Designing a minibinder against a bacterial sigma factor

The target, from a bacterial Sigma-70 family RNA polymerase sigma factor: MREEIRRMFSEYQTREKELKILKFRITNFKGIEPDDVIKSMCLSGHEGEKVQTSGPSDRTASAALNYRRVADKLDDDLFDGLLEEYQKKKEEMDFFRFGISCLSGKLPEIITDMVIEGMEWQELSEKYEVSHSMIGKYRKKALEELETIYSIREHSDTAFMLS

The starting binder, 65 residues long: DDRVDAMIRDLMRLKREYRDQEVSREIRKLIRLMLRESGADERTIERLEKMVERFVKRVRRRMGQ

Predicted complex (target, then binder):
Amino acid sequence: MREEIRRMFSEYQTREKELKILKFRITNFKGIEPDDVIKSMCLSGHEGEKVQTSGPSDRTASAALNYRRVADKLDDDLFDGLLEEYQKKKEEMDFFRFGISCLSGKLPEIITDMVIEGMEWQELSEKYEVSHSMIGKYRKKALEELETIYSIREHSDTAFMLS
Amino acid sequence: DDRVDAMIRDLMRLKREYRDQEVSREIRKLIRLMLRESGADERTIERLEKMVERFVKRVRRRMGQ
Repeated sequence: MREEIRRMFSEYQTREKELKILKFRITNFKGIEPDDVIKSMCLSGHEGEKVQTSGPSDRTASAALNYRRVADKLDDDLFDGLLEEYQKKKEEMDFFRFGISCLSGKLPEIITDMVIEGMEWQELSEKYEVSHSMIGKYRKKALEELETIYSIREHSDTAFMLS
Repeated sequence: DDRVDAMIRDLMRLKREYRDQEVSREIRKLIRLMLRESGADERTIERLEKMVERFVKRVRRRMGQ
């Protein structure tokens, strides 16, 4: 629990970028190209082998229908995976920001600047007119308060699962 | 945001319930649209909600419910 919160403090900017990338992949999702599937089937088959069939259009039509079913299933699975990961990461980022809003005193402002906006401690020290030592104390207090907030969520989830 | 997330969860539940490929393709299109418009104004969000509501009703009726 405390380690998860510490990771969010250090990784917030990276996680925000990952979330944007996931959203981009979902909104620009095009699926599997038909030609790529057909090429893979041909490459794994008998190169240079002559195929004698009574109806080449029948085999081409059958390959196209089989491709459609495979591509539809793969597209659905890939999309669902991207969306699930996006929603999971978004929920964790949203809860973290909610937790910051619940902090006491000036901590919501200070931690937003520190973690979300990525201000360096020198900038924070100048803005809030406090020492680097005080910045460290604010960060420590915020971690302690967030640990309580995360613990309340965890107990609520556990109680629901056990009831 | 929260409303868009709720609509997406509803659509995913519907998708898992029926497992129909045509319904799944339509649901994927709706989710893509909603994610593109997630920062839109209240009027746009209300339009999305009505579209989703009509879509869910149509699917449930068509799938023999």

The site is largely helical. It combines the target's nonpolar I26, F79 and L83 with the acidic D72, D76 and D80, the basic K23 and K90, and polar residues such as T27, Y86 and Q87. The binder meets it mainly with its first two helices.

Every structure here, and every verdict on whether binding rises, falls or holds, comes from computation rather than measurement. Each mutant is made from, and compared with, the best design so far, called the reference. Substitutions always name binder residues.

Q: The binder's I8, in helix 1, rests against the target's L83. What is the predicted effect of I8T on binding?

A: Neutral, so the reference stands. T8 still touches L83, although the binder's L35 loses contact with the target's Y86. Threonine is branched like isoleucine and keeps a methyl group, which may be enough here.

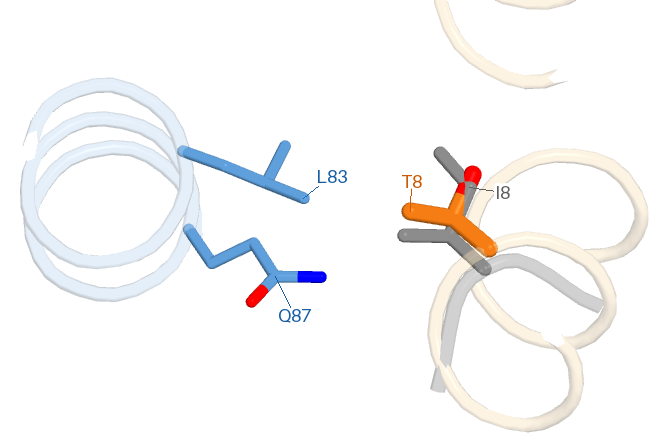
I8T beside the target's L83 and Q87, with the old side chain gray, the new one orange and target residues blue. Throughout, dashed lines are the polar contacts of just the one model drawn; only those that persist from model to model count as bonds in the text.

Q: R36, in helix 2, lies against the target's T27 and hydrogen bonds to its backbone. Would R36E tighten or loosen the modelled grip?

A: Neither, likely, and it is not kept. E36 still touches T27 but loses the hydrogen bond, and the pose shifts. The binder's R28 gains a salt bridge to the target's D80, while the binder's K15, I31 and L35 lose their links to D76, F79 and K23 respectively. The gain may partly offset the losses.

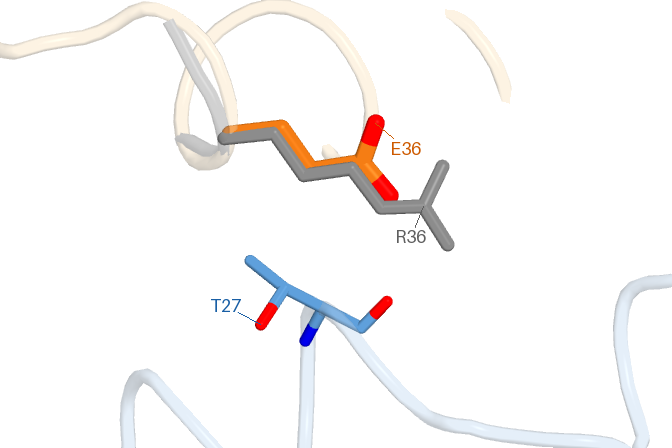
R36E near the target's T27, with the old binder laid onto the new pose.

Q: M51, in helix 3, makes no lasting contact with the target. Should I prioritize M51E when choosing which binders to make?

A: Yes; predicted binding rises, and this mutant becomes the reference. E51 also stays clear of the target, so the contacts do not explain the gain. An effect on the binder's own fold or overall charge is possible.

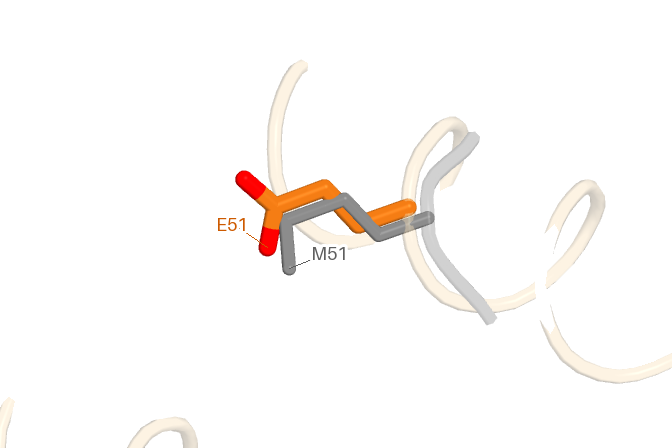
M51E, with no target residue close enough to draw.

Q: Q21, in helix 2, leans on the target's D72. How would you characterise the effect of Q21K?

A: Unfavourable: predicted binding suffers, and the substitution is dropped. K21 keeps the contact and even forms a salt bridge with D72. The target's R68 and R69 are nearby, so added positive charge may be unwelcome, though the contacts alone do not account for the loss.

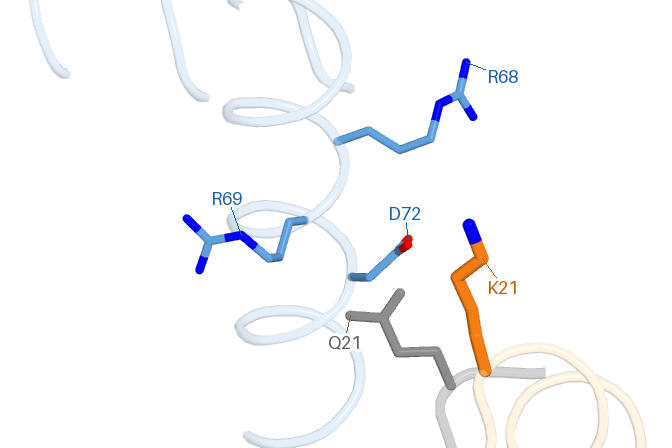
Q21K with the target's R68, R69 and D72.

Q: K15, in helix 1, forms salt bridges with the target's D76 and D80. What does K15W do to predicted binding?

A: Negative, and strongly so; the reference stays. W15 lies against both aspartates but cannot balance their charge. The binder's S24 picks up a hydrogen bond to D76, apparently poor compensation for putting a bulky, uncharged ring on an acidic patch.

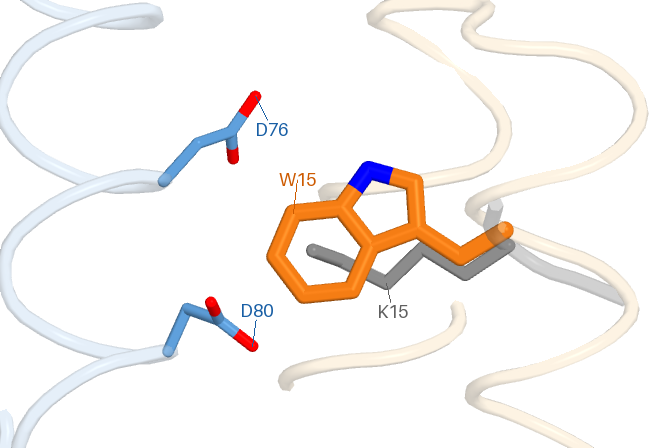
K15W with the target's D76 and D80.

Q: S38, in the loop after helix 2, hydrogen bonds to the target's K23. Is S38E expected to tighten or loosen the grip?

A: Neither, likely, so serine remains. E38 forms salt bridges with the target's K23 and K90 and a hydrogen bond with Y86. Charged groups must shed water to pair up, a cost that may cancel the benefit of these contacts.

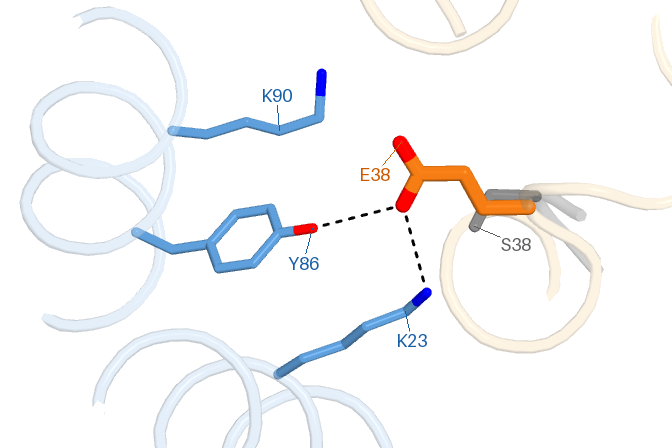
S38E with the target's K23, Y86 and K90.

Q: R28, in helix 2, sits against the target's D76 and F79 and makes a salt bridge with D76. Should I put R28H high on my list?

A: There is no particular reason to; predicted binding is about the same, and the reference is unchanged. H28 still touches both residues and hydrogen bonds to D76 and D80, which plausibly replaces the salt bridge. Elsewhere, the binder's D5 settles against the target's K90, and its D2 approaches the like-charged D94.

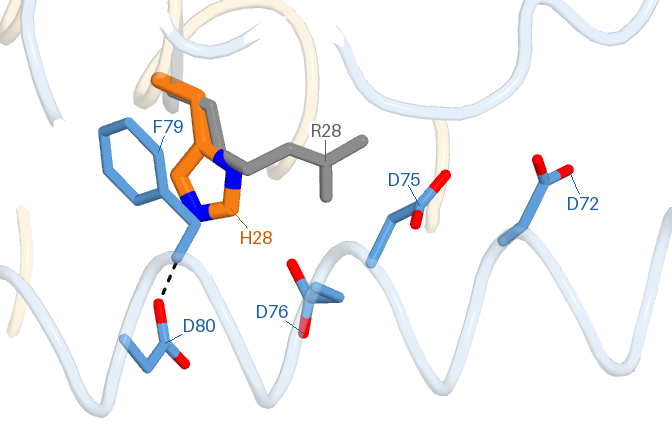
R28H among the target's D72, D75, D76, F79 and D80.

Q: R32, in helix 2, contacts the target's T27 and F79 and hydrogen bonds to the backbone of T27. How would you describe the effect of R32Q?

A: Favourable: predicted binding improves, and R32Q joins M51E in the reference. Q32 still rests on T27 and F79, but now hydrogen bonds to the backbone of the target's I26 and F29. An amide can both donate and accept hydrogen bonds, which may suit this stretch of backbone better than arginine's longer, charged side chain.

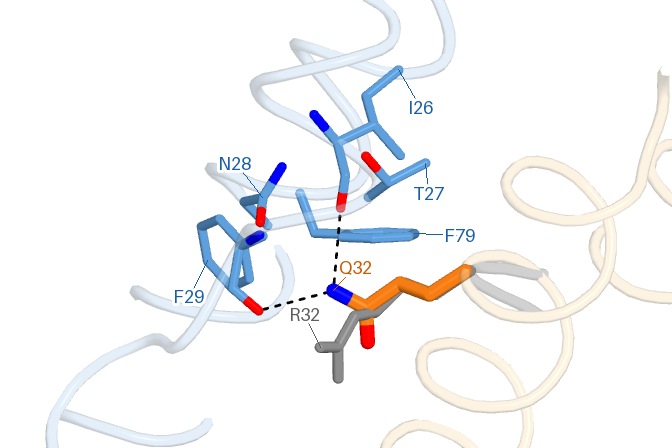
R32Q with the target's I26, T27, N28, F29 and F79.

Q: M12, in helix 1, nestles against the target's D80 and L83. What is the computed effect of M12Q on binding?

A: Positive, and it is carried into the reference. Q12 gives up the D80 contact, keeps L83 and adds a hydrogen bond to the target's Q87. Glutamine seems to fit a boundary between nonpolar and polar surface, with its stem on the leucine and its tip reaching a polar partner.

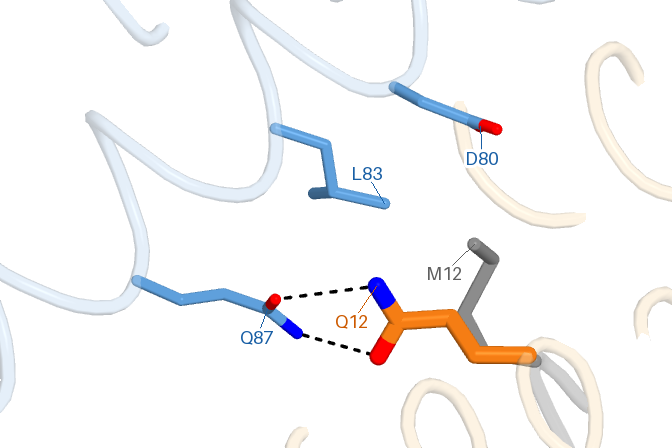
M12Q with the target's D80, L83 and Q87.

Q: T44, in helix 3, has no stable contact with the target. Would T44A tighten or loosen the predicted hold?

A: Probably neither, and it is left out. A44 is likewise away from the interface. The binder's R28 gains a contact with the target's F29, to no evident benefit.

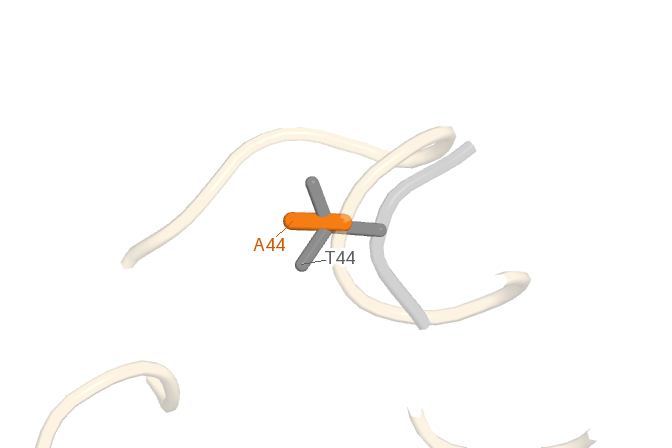
T44A, with no target residue near enough to show.

Q: Back at S38, with its hydrogen bond to the target's K23, does S38D deserve priority?

A: Not especially; modelled binding holds level, so the reference keeps serine. D38 makes a salt bridge with K23, and the binder's R28 again touches the target's F29. As with glutamate, a charge pair here seems worth about as much as the serine's hydrogen bond.

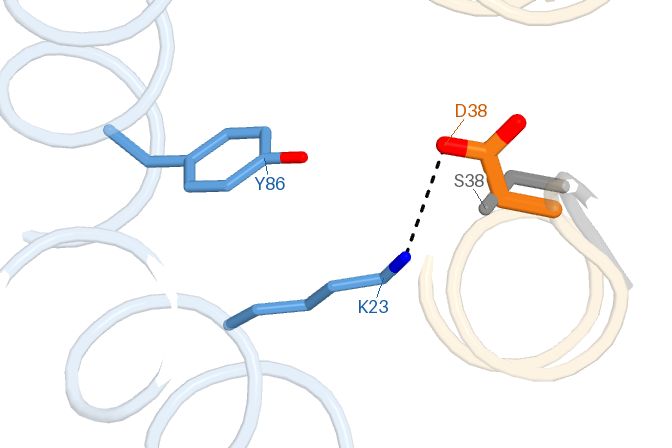
S38D with the target's K23 and Y86.

Q: D5, in helix 1, forms a salt bridge with the target's K90 but lies near the like-charged D94. How would you characterise D5E?

A: Neutral: predicted binding is essentially unaltered, and D5 stays. E5 has the same attraction and the same repulsion, which probably explains the tie. The binder's Q32 adds a hydrogen bond to the target's T27 backbone, and its D1 is no longer close to D94.

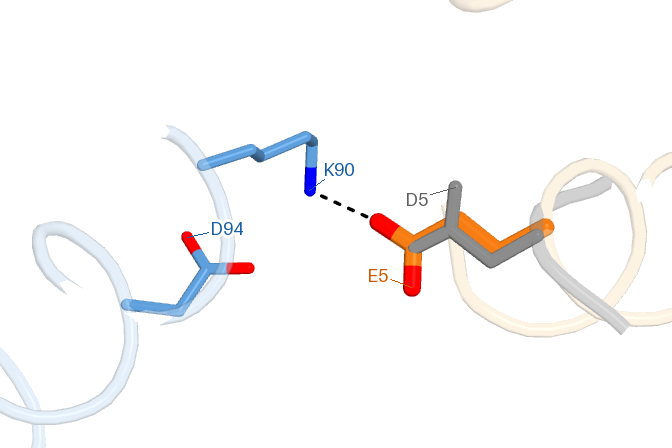
D5E with the target's K90 and D94.

Q: S24, in helix 2, only grazes the target's D76. How does S24A affect predicted binding?

A: Neutral, and it is not adopted. A24 makes equally slight contact, suggesting that the hydroxyl contributes little. The binder's R28 loses its salt bridge to D76 and picks up contact with the target's F29.

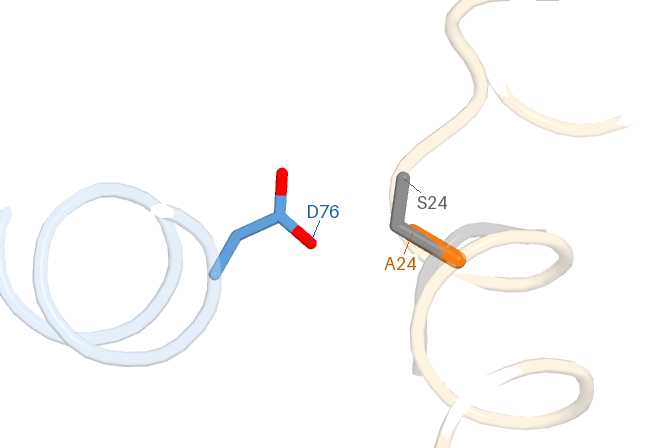
S24A beside the target's D76.

Q: K50, in helix 3, does not engage the target in any consistent way. Would K50R strengthen or weaken the modelled grip?

A: Neither, most likely, and the reference holds. R50 keeps the positive charge and finds no partner on the target, so the interface has little reason to change.

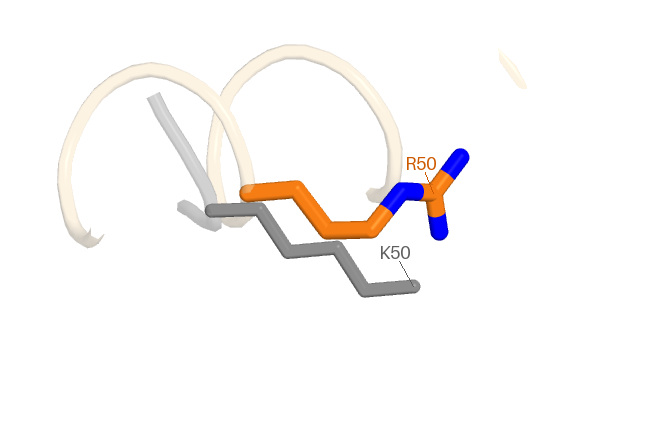
K50R, with no target residue within drawing range.

Q: I27 belongs to the binder's helix 2 but has no regular contact with the target. Should I favor I27V when picking binders?

A: Nothing argues for it; computed binding is much the same, and isoleucine is retained. V27 does not engage the target either, and the binder appears to tolerate the slightly smaller side chain.

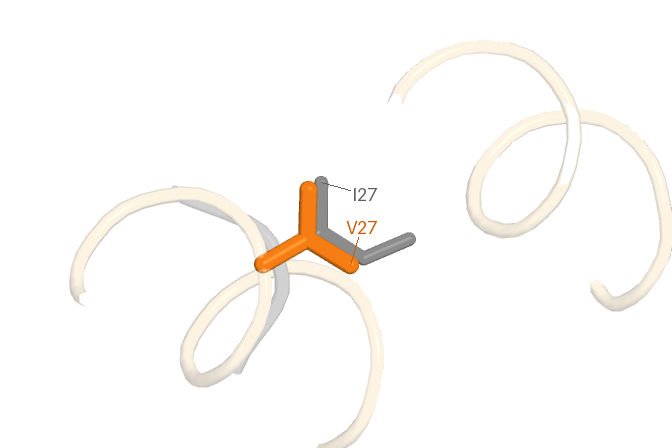
I27V, with no target residue close enough to appear.

Q: Returning to K15 and its salt bridges with the target's D76 and D80, how would you sum up K15Y?

A: Unfavourable: predicted binding falls, and lysine stays. Y15 hydrogen bonds to D76, including its backbone, and lies against D76, F79 and D80. The binder's R16 forms salt bridges with the target's D80 and E84, while its Q12 loses the hydrogen bond to Q87. Together with tryptophan, this suggests that an uncharged ring cannot replace the lysine, even when it makes other contacts.

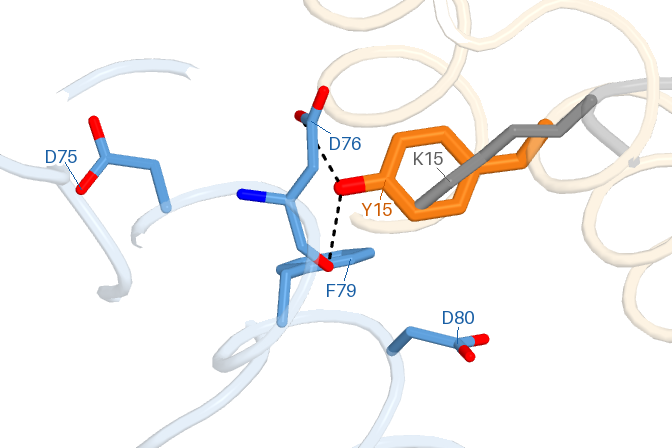
K15Y with the target's D75, D76, F79 and D80.

Q: Q12 touches the target's L83 and hydrogen bonds to Q87. What is the expected effect of Q12L on binding?

A: Negative, by a wide margin, so glutamine remains. L12 keeps the L83 contact but cannot hydrogen bond to Q87; the binder's D1 also moves away from the target's D94. Both methionine and leucine trail glutamine, which points to the polar tip as the useful feature. Leucine's branched shape may add to the penalty.

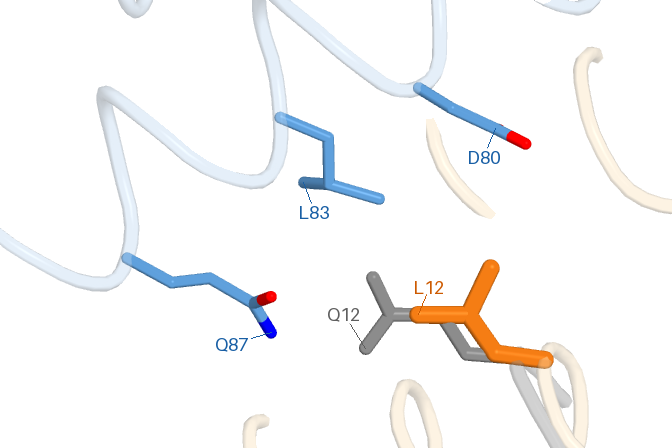
Q12L with the target's D80, L83 and Q87.

The best design overall carries M12Q+R32Q+M51E. It is predicted to bind far better than the start, and its interface is modelled with confidence.

Its sequence is: DDRVDAMIRDLQRLKREYRDQEVSREIRKLIQLMLRESGADERTIERLEKEVERFVKRVRRRMGQ

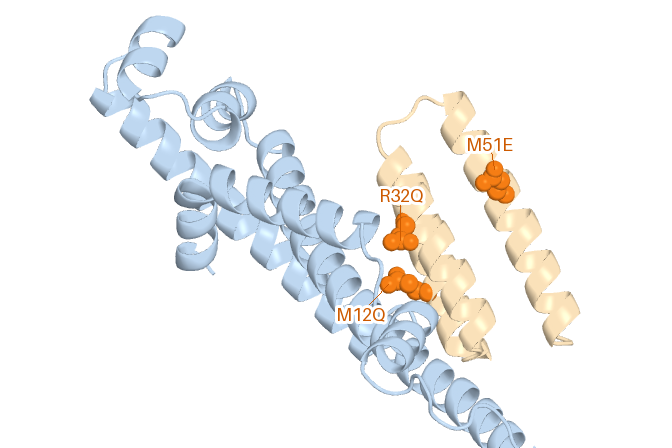
The whole final complex, with the target pale blue, the binder pale orange and the side chains that differ from the start as orange spheres.

Q: What does this target want from a binder?

A: The predictions favor a nonpolar centre with well-placed polar groups around it. The binder's I8, I31 and L35 cover the target's L83, F79, I26 and Y86; threonine is tolerated at 8, while 31 and 35 are untested. Glutamine is preferred at 12, where it touches L83 and reaches Q87, and at 32, where it meets the backbone of I26 and F29. Lysine is favored at 15, facing the target's D76 and D80. Away from the interface, glutamate beats methionine at 51 for reasons the contacts do not reveal.

The surrounding positions appear more forgiving. Binder position 5 accepts either acid opposite the target's K90, 28 takes arginine or histidine near D76, 36 takes arginine or glutamate at T27, and 38 takes serine or either acid at K23.

The predictions argue against tryptophan or tyrosine at 15, leucine at 12 and lysine at 21. They also caution against judging a substitution by its new salt bridges, since those added at 21 and 38 bring no gain in predicted binding.